The target is an HNH nuclease domain-containing protein from Streptomyces rubiginosohelvolus. Its site combines helices rich in aromatic and aliphatic side chains with a more polar stretch of strand.

The target sequence is: MLFKDKILRFWEKVETSPDDCWVWTGAKYPGGYGCFWDGKKSVLSHRFYWEQINGVIPKGLELDHLCRNPACVNPQHIEAVTHRENVLRGRSPEIMRQHQLSKTHCLRGHPYDDENTHIRPANGERVCRACQALAKKRWRARQ

The binder starts as this 75-residue minibinder: MLREIIREVLEESAEKFGIEINIEEAAERLLSAIEKGESFAKDMEIIVSNPKDPKEAFNFIKEASIELVRKLLSQ

All structures here, and all verdicts on whether mutations strengthen, weaken or maintain binding, come from computation rather than experiment. Each design mutates the working design, the best binder so far, which is initially the starting sequence.

## Design 1

E38D shortens a loop residue with no steady target contact. K62G removes a lysine that lies against target W11 and hydrogen-bonds to the W11 and V14 backbone, while L73M replaces a contact with target K4. Together they are predicted to impair binding severely, and no reliable complex emerges. Glycine may both forfeit those bonds and loosen the binder's fourth helix.

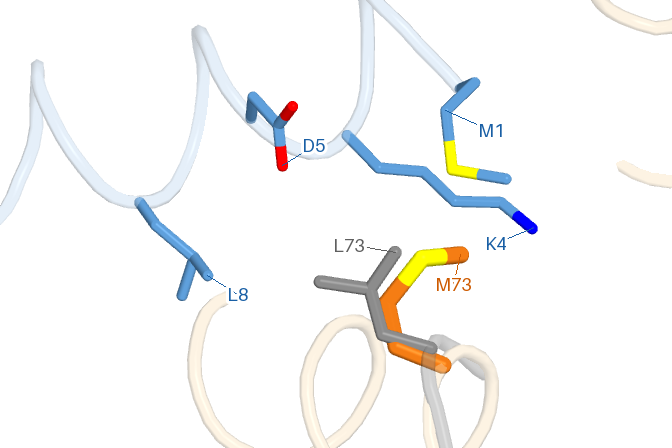
L73M is shown near target K4, D5 and L8, with the old side chain gray, the new one orange and target residues blue. Only one of the repeated predictions is pictured each time, with dashes for its possible hydrogen bonds; the description keeps to bonds found in a majority of the models.

## Design 2

E45I removes a hydrogen-bond partner of target Y49, and L73Y enlarges the leucine beside target K4. F58W replaces a ring nestled among target W11, V14, E15, T16 and W22. This design is far inferior by the score, and its placement is uncertain. Tryptophan may be too bulky there, though its effect is not isolated.

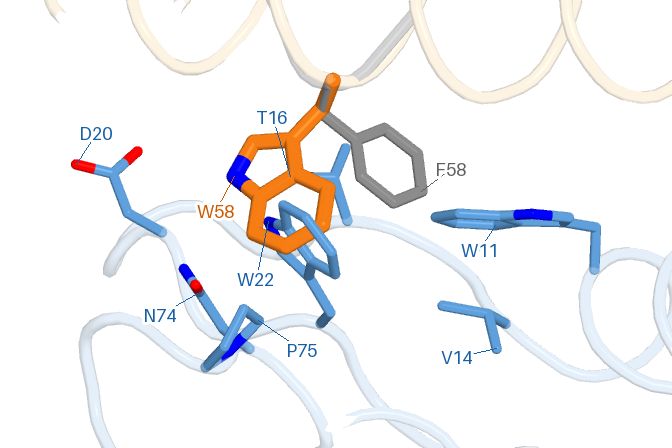
F58W is shown among target W11, V14, T16 and W22.

## Design 3

F40Y, P54V and K55R alter residues touching target F3, D20 and T16, respectively. The combination is expected to hurt greatly. With no dependable model of the complex, contacts cannot explain why.

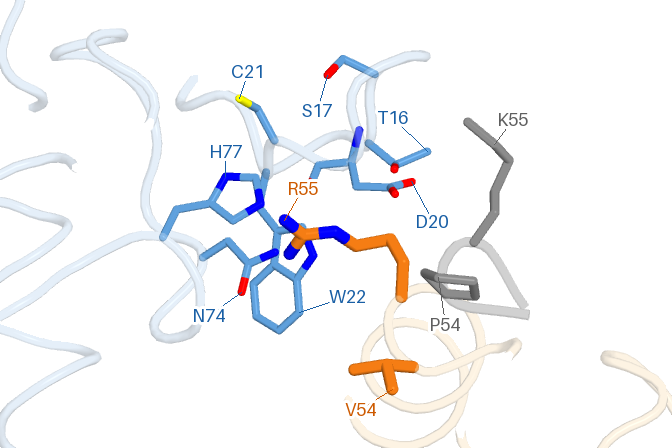
K55R and P54V appear beside target T16, S17 and D20.

## Design 4

S39D replaces a serine that touches target F3 and hydrogen-bonds to Q52. F58P removes the ring against target W11 and W22, and R70M changes a residue grazing target L8. Predicted binding is sharply impaired, with no clear bound arrangement. Proline probably disturbs the helix as well as sacrificing aromatic packing.

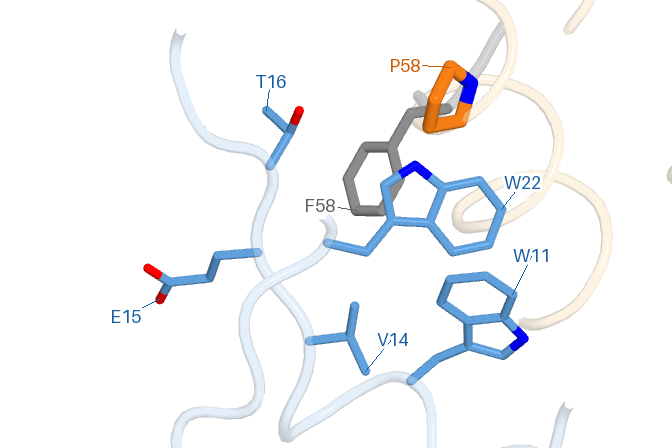
F58P is drawn with target W11, V14 and W22.

## Design 5

I61V trims a contact with target W11, S65A alters a serine just reaching target I7 and W11, and V69F enlarges a valine set against target K4, I7 and L8. By the score, the result is much inferior. Its geometry is unresolved, but phenylalanine may crowd the meeting helices.

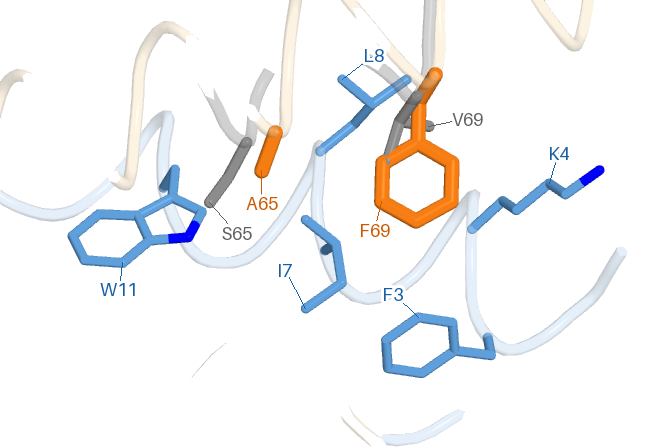
V69F and S65A face target K4, I7, L8 and W11.

## Design 6

F58D puts a carboxylate in place of the ring beside target W11 and W22. S65V changes the serine near target I7, and L72V shortens a contact with target K4. These mutations are expected to hurt badly, and the binder cannot be placed reliably. Burying charge against tryptophans is a plausible cost.

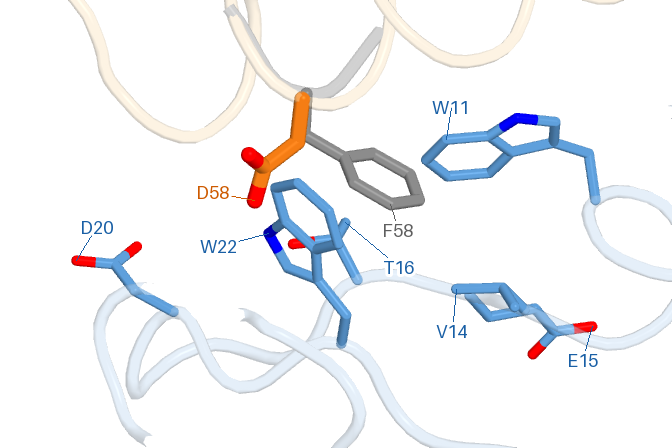
F58D is shown near target W11, E15, D20 and W22.

## Design 7

F40W and L72F enlarge residues resting on target F3 and K4, respectively, while K62A removes the lysine bonded to the target backbone. A large impairment of binding is predicted, without a trustworthy pose. Alanine suits helices but, like glycine, cannot make lysine's hydrogen bonds, so their loss may matter in both designs.

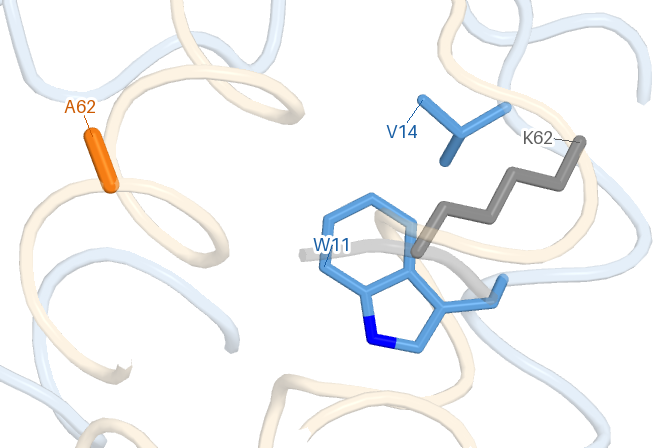
K62A appears opposite target W11 and V14.

## Design 8

F58Y, I61W and S65M all add bulk around target W11, which the phenylalanine and isoleucine contact and the serine only brushes. The design is far inferior by the score. No convincing complex forms in the model, perhaps because the larger side chains compete for limited room.

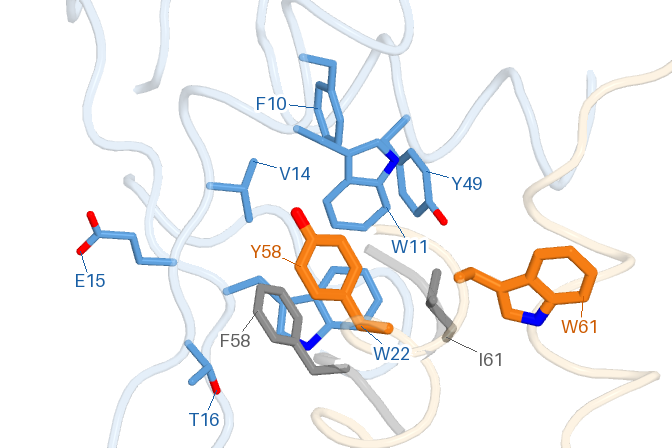
F58Y and I61W are drawn with target F10, W11, W22 and Y49.

## Design 9

K42E reverses a charge beside target I53, F58Y adds a hydroxyl to the ring by target W22, and I66E replaces an isoleucine covering target L8 and W11. The set is predicted to impair binding heavily. The new contacts are uncertain, but glutamate seems a poor match for that hydrophobic patch.

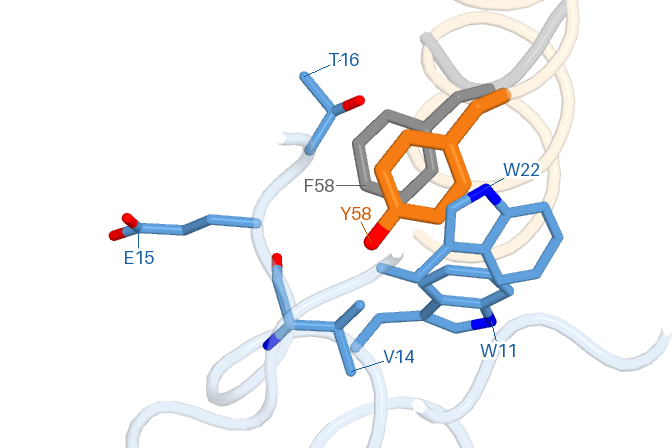
F58Y is shown beside target W11, T16 and W22.

## Design 10

S39V replaces the serine touching target F3 and bonded to Q52. K42R changes the lysine on target I53, and V69I extends the valine against target K4, I7 and L8. The mutations are expected to hurt. Binder R42 and I69 keep the same partners, and A41 gains contact with target Y49. However, V39 meets target Q52 without a hydrogen bond, and both it and binder F40 lose target F3, which may explain the decline.

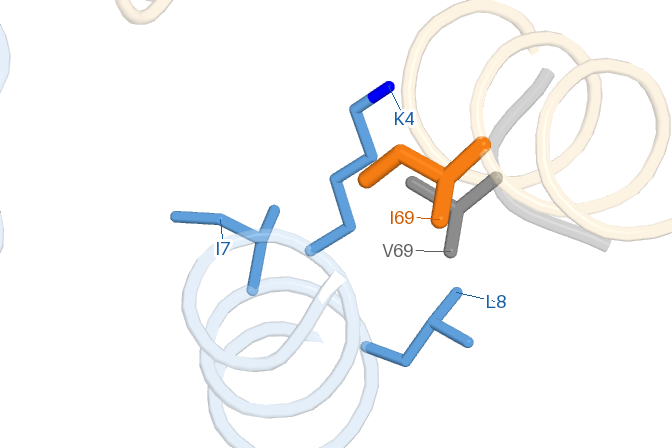
V69I is drawn against target K4, I7 and L8.

## Design 11

F40I removes the ring on target F3, E45Y replaces the glutamate contacting target Y49 and I53, and F58Y modifies the ring beside target W11. The outcome is greatly inferior by the score, with no settled pose. Every design containing F58Y has fared poorly, suggesting an unwelcome hydroxyl, although other mutations always accompany it.

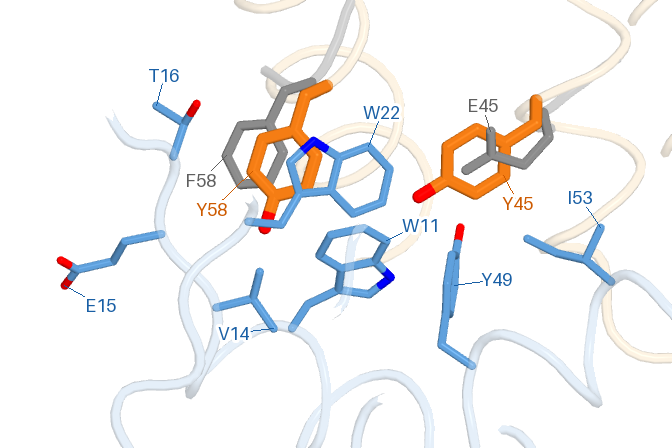
E45Y and F58Y appear with target W11, W22, Y49 and I53.

## Design 12

S39E and F40Q change both loop residues touching target F3, the serine also bonding to target Q52. L73F alters the leucine on target K4. This is expected to hurt severely, and the interface is left undefined. A more polar loop may cover the target's phenylalanine poorly.

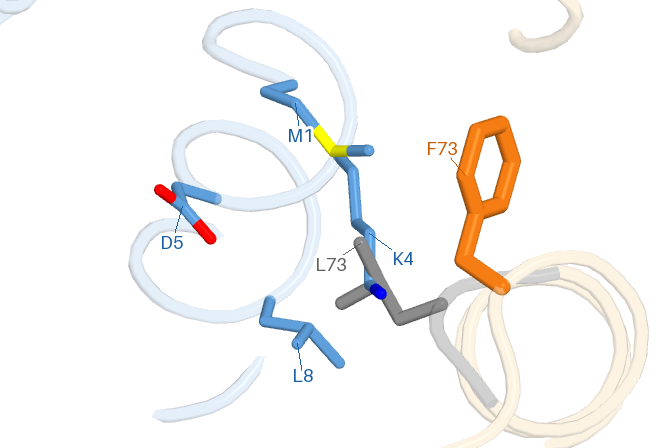
L73F is shown near target M1, K4, D5 and L8.

## Design 13

A41M lengthens an alanine that scarcely reaches target Y49, Q52 and I53. I61R replaces the isoleucine on target W11, and S65T adds a methyl group nearby. The mutations are predicted to improve binding, and this becomes the working design.

Binder M41 now reaches target I7, F10, F48, Y49 and Q52. R61 lies against target W11 and W22, and T65 against W11. Binder F40 gains target I7, while P54 loses target D20. Filling a largely hydrophobic pocket from position 41 is a likely benefit, though all three mutations may contribute.

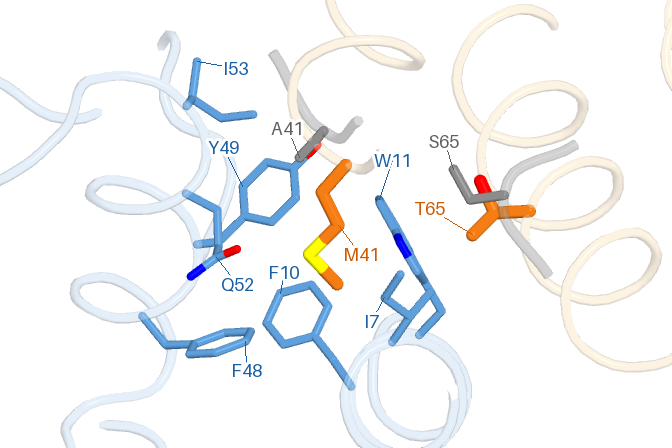
A41M and S65T are drawn with target I7, F10, W11, F48 and Y49.

## Design 14

M41F makes the pocket residue aromatic, K55R replaces the lysine on target T16, and T65S reverts the threonine on target W11. Superior by the score, this design becomes the working design.

Binder F41 keeps methionine's partners and adds target K6 and W11. R55 retains target T16 and hydrogen-bonds to the S17 backbone, while binder I34 gains target F3. Fuller aromatic packing and the new bond plausibly outweigh two losses: S65 only skims the target, and R61 leaves both tryptophans.

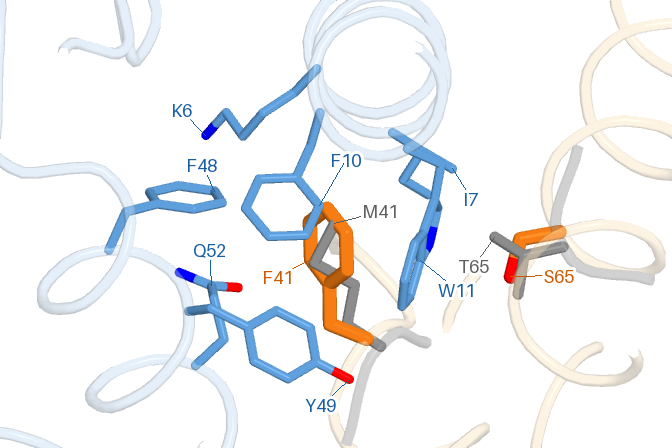
M41F and T65S appear among target I7, F10, W11, F48 and Y49.

## Design 15

E45P replaces the glutamate bonded to target Y49, R55S shortens the arginine reaching target T16 and S17, and I66V trims the contact with target L8 and W11. The predicted effect is to impair binding greatly, leaving no credible pose. Proline may distort the binder's third helix, which also carries F41, while the shorter side chains may lose their reach.

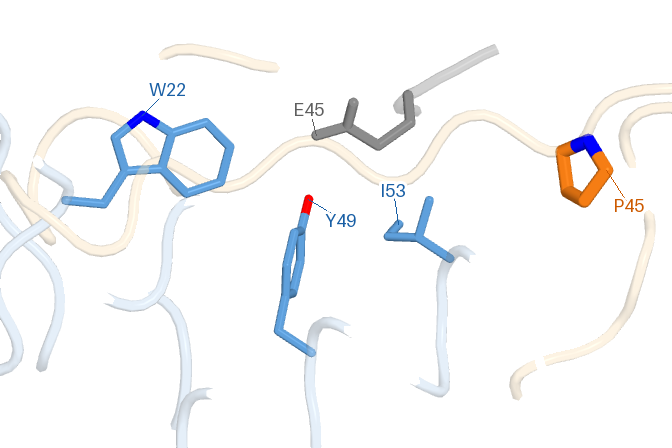
E45P is shown near target W22, Y49 and I53.

## Design 16

K42R and E45D preserve the charges of two residues on target I53, the glutamate also bonding to target Y49. L73V shortens the leucine on target K4. Predicted binding is about unchanged, and the working design is retained. Binder R42 adds a hydrogen bond to the target I53 backbone, D45 loses target Y49, and V73 hardly reaches target K4. These changes may offset one another, or each may matter little.

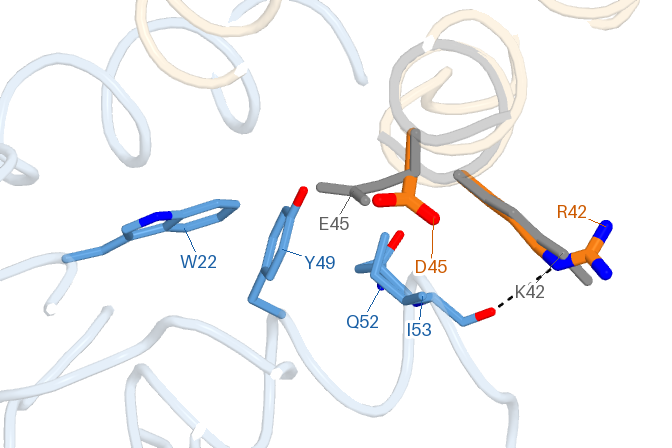
E45D and K42R are drawn beside target Y49, Q52 and I53.

## Design 17

F40L replaces the ring on target F3 and I7, R55A removes the arginine at target T16 and S17, and L72I reshapes a contact with target K4. The combination is expected to hurt greatly. Binder L40 keeps only target I7, I34 loses target F3, and A55 has no steady partner. I72 still meets target K4, and binder S39 regains its bond to target Q52. Uncovering F3 and releasing the target's strand probably outweigh that gain.

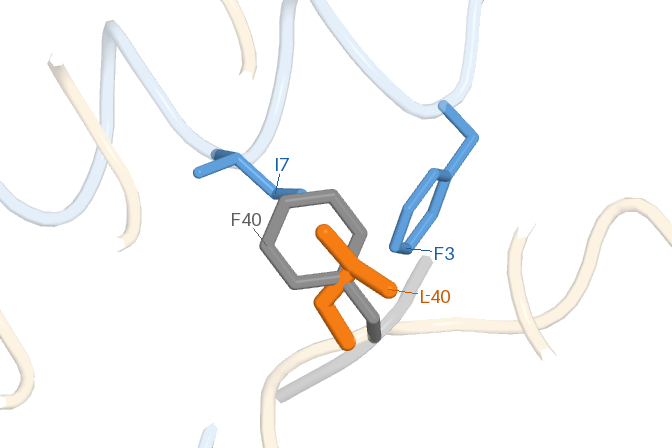
F40L is shown with target F3 and I7.

## What the predictions favor

Design 14 is the best overall, far superior to the start by the score, with a confidently modelled interface. It carries A41F, K55R and I61R, and its sequence is: MLREIIREVLEESAEKFGIEINIEEAAERLLSAIEKGESFFKDMEIIVSNPKDPREAFNFRKEASIELVRKLLSQ

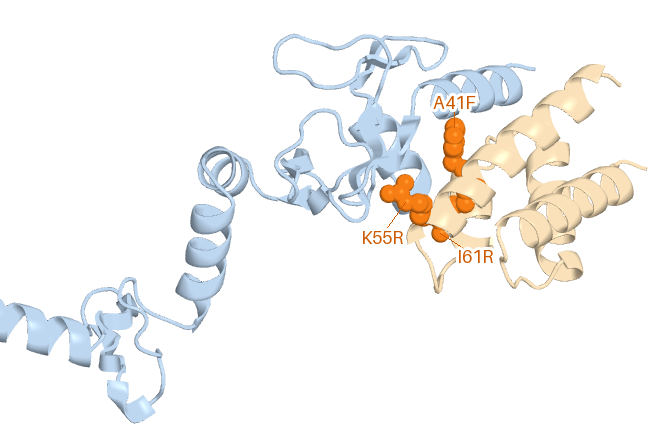
The final complex shows the target in pale blue and the binder in pale orange, with orange spheres for the A41F, K55R and I61R side chains.

The predictions favor a large hydrophobic residue at binder position 41, phenylalanine in the best design, filling the pocket lined by target I7, F10, W11, F48 and Y49. Beside it, binder F40 and I34 cover target F3. Along the fourth helix, they favor F58 against target W11 and W22, with aliphatic I66, V69 and L72 along the target helix bearing K4 and L8.

Long, basic side chains appear to suit the strand edge. Binder R55 bonds to the backbone of target S17, while K62 bonds to that of target W11 and V14 and forms a salt bridge with E15. Binder positions 42, 45 and 73 tolerate one joint set of conservative mutations, and R61 has no steady target contact in the final model.

The predictions disfavor combinations that replace F40, F58 or K62, put proline or glycine within interface helices, bring acidic groups onto hydrophobic patches, or add several bulky residues around target W11 at once. Because mutations always come in groups, each of these preferences remains an inference.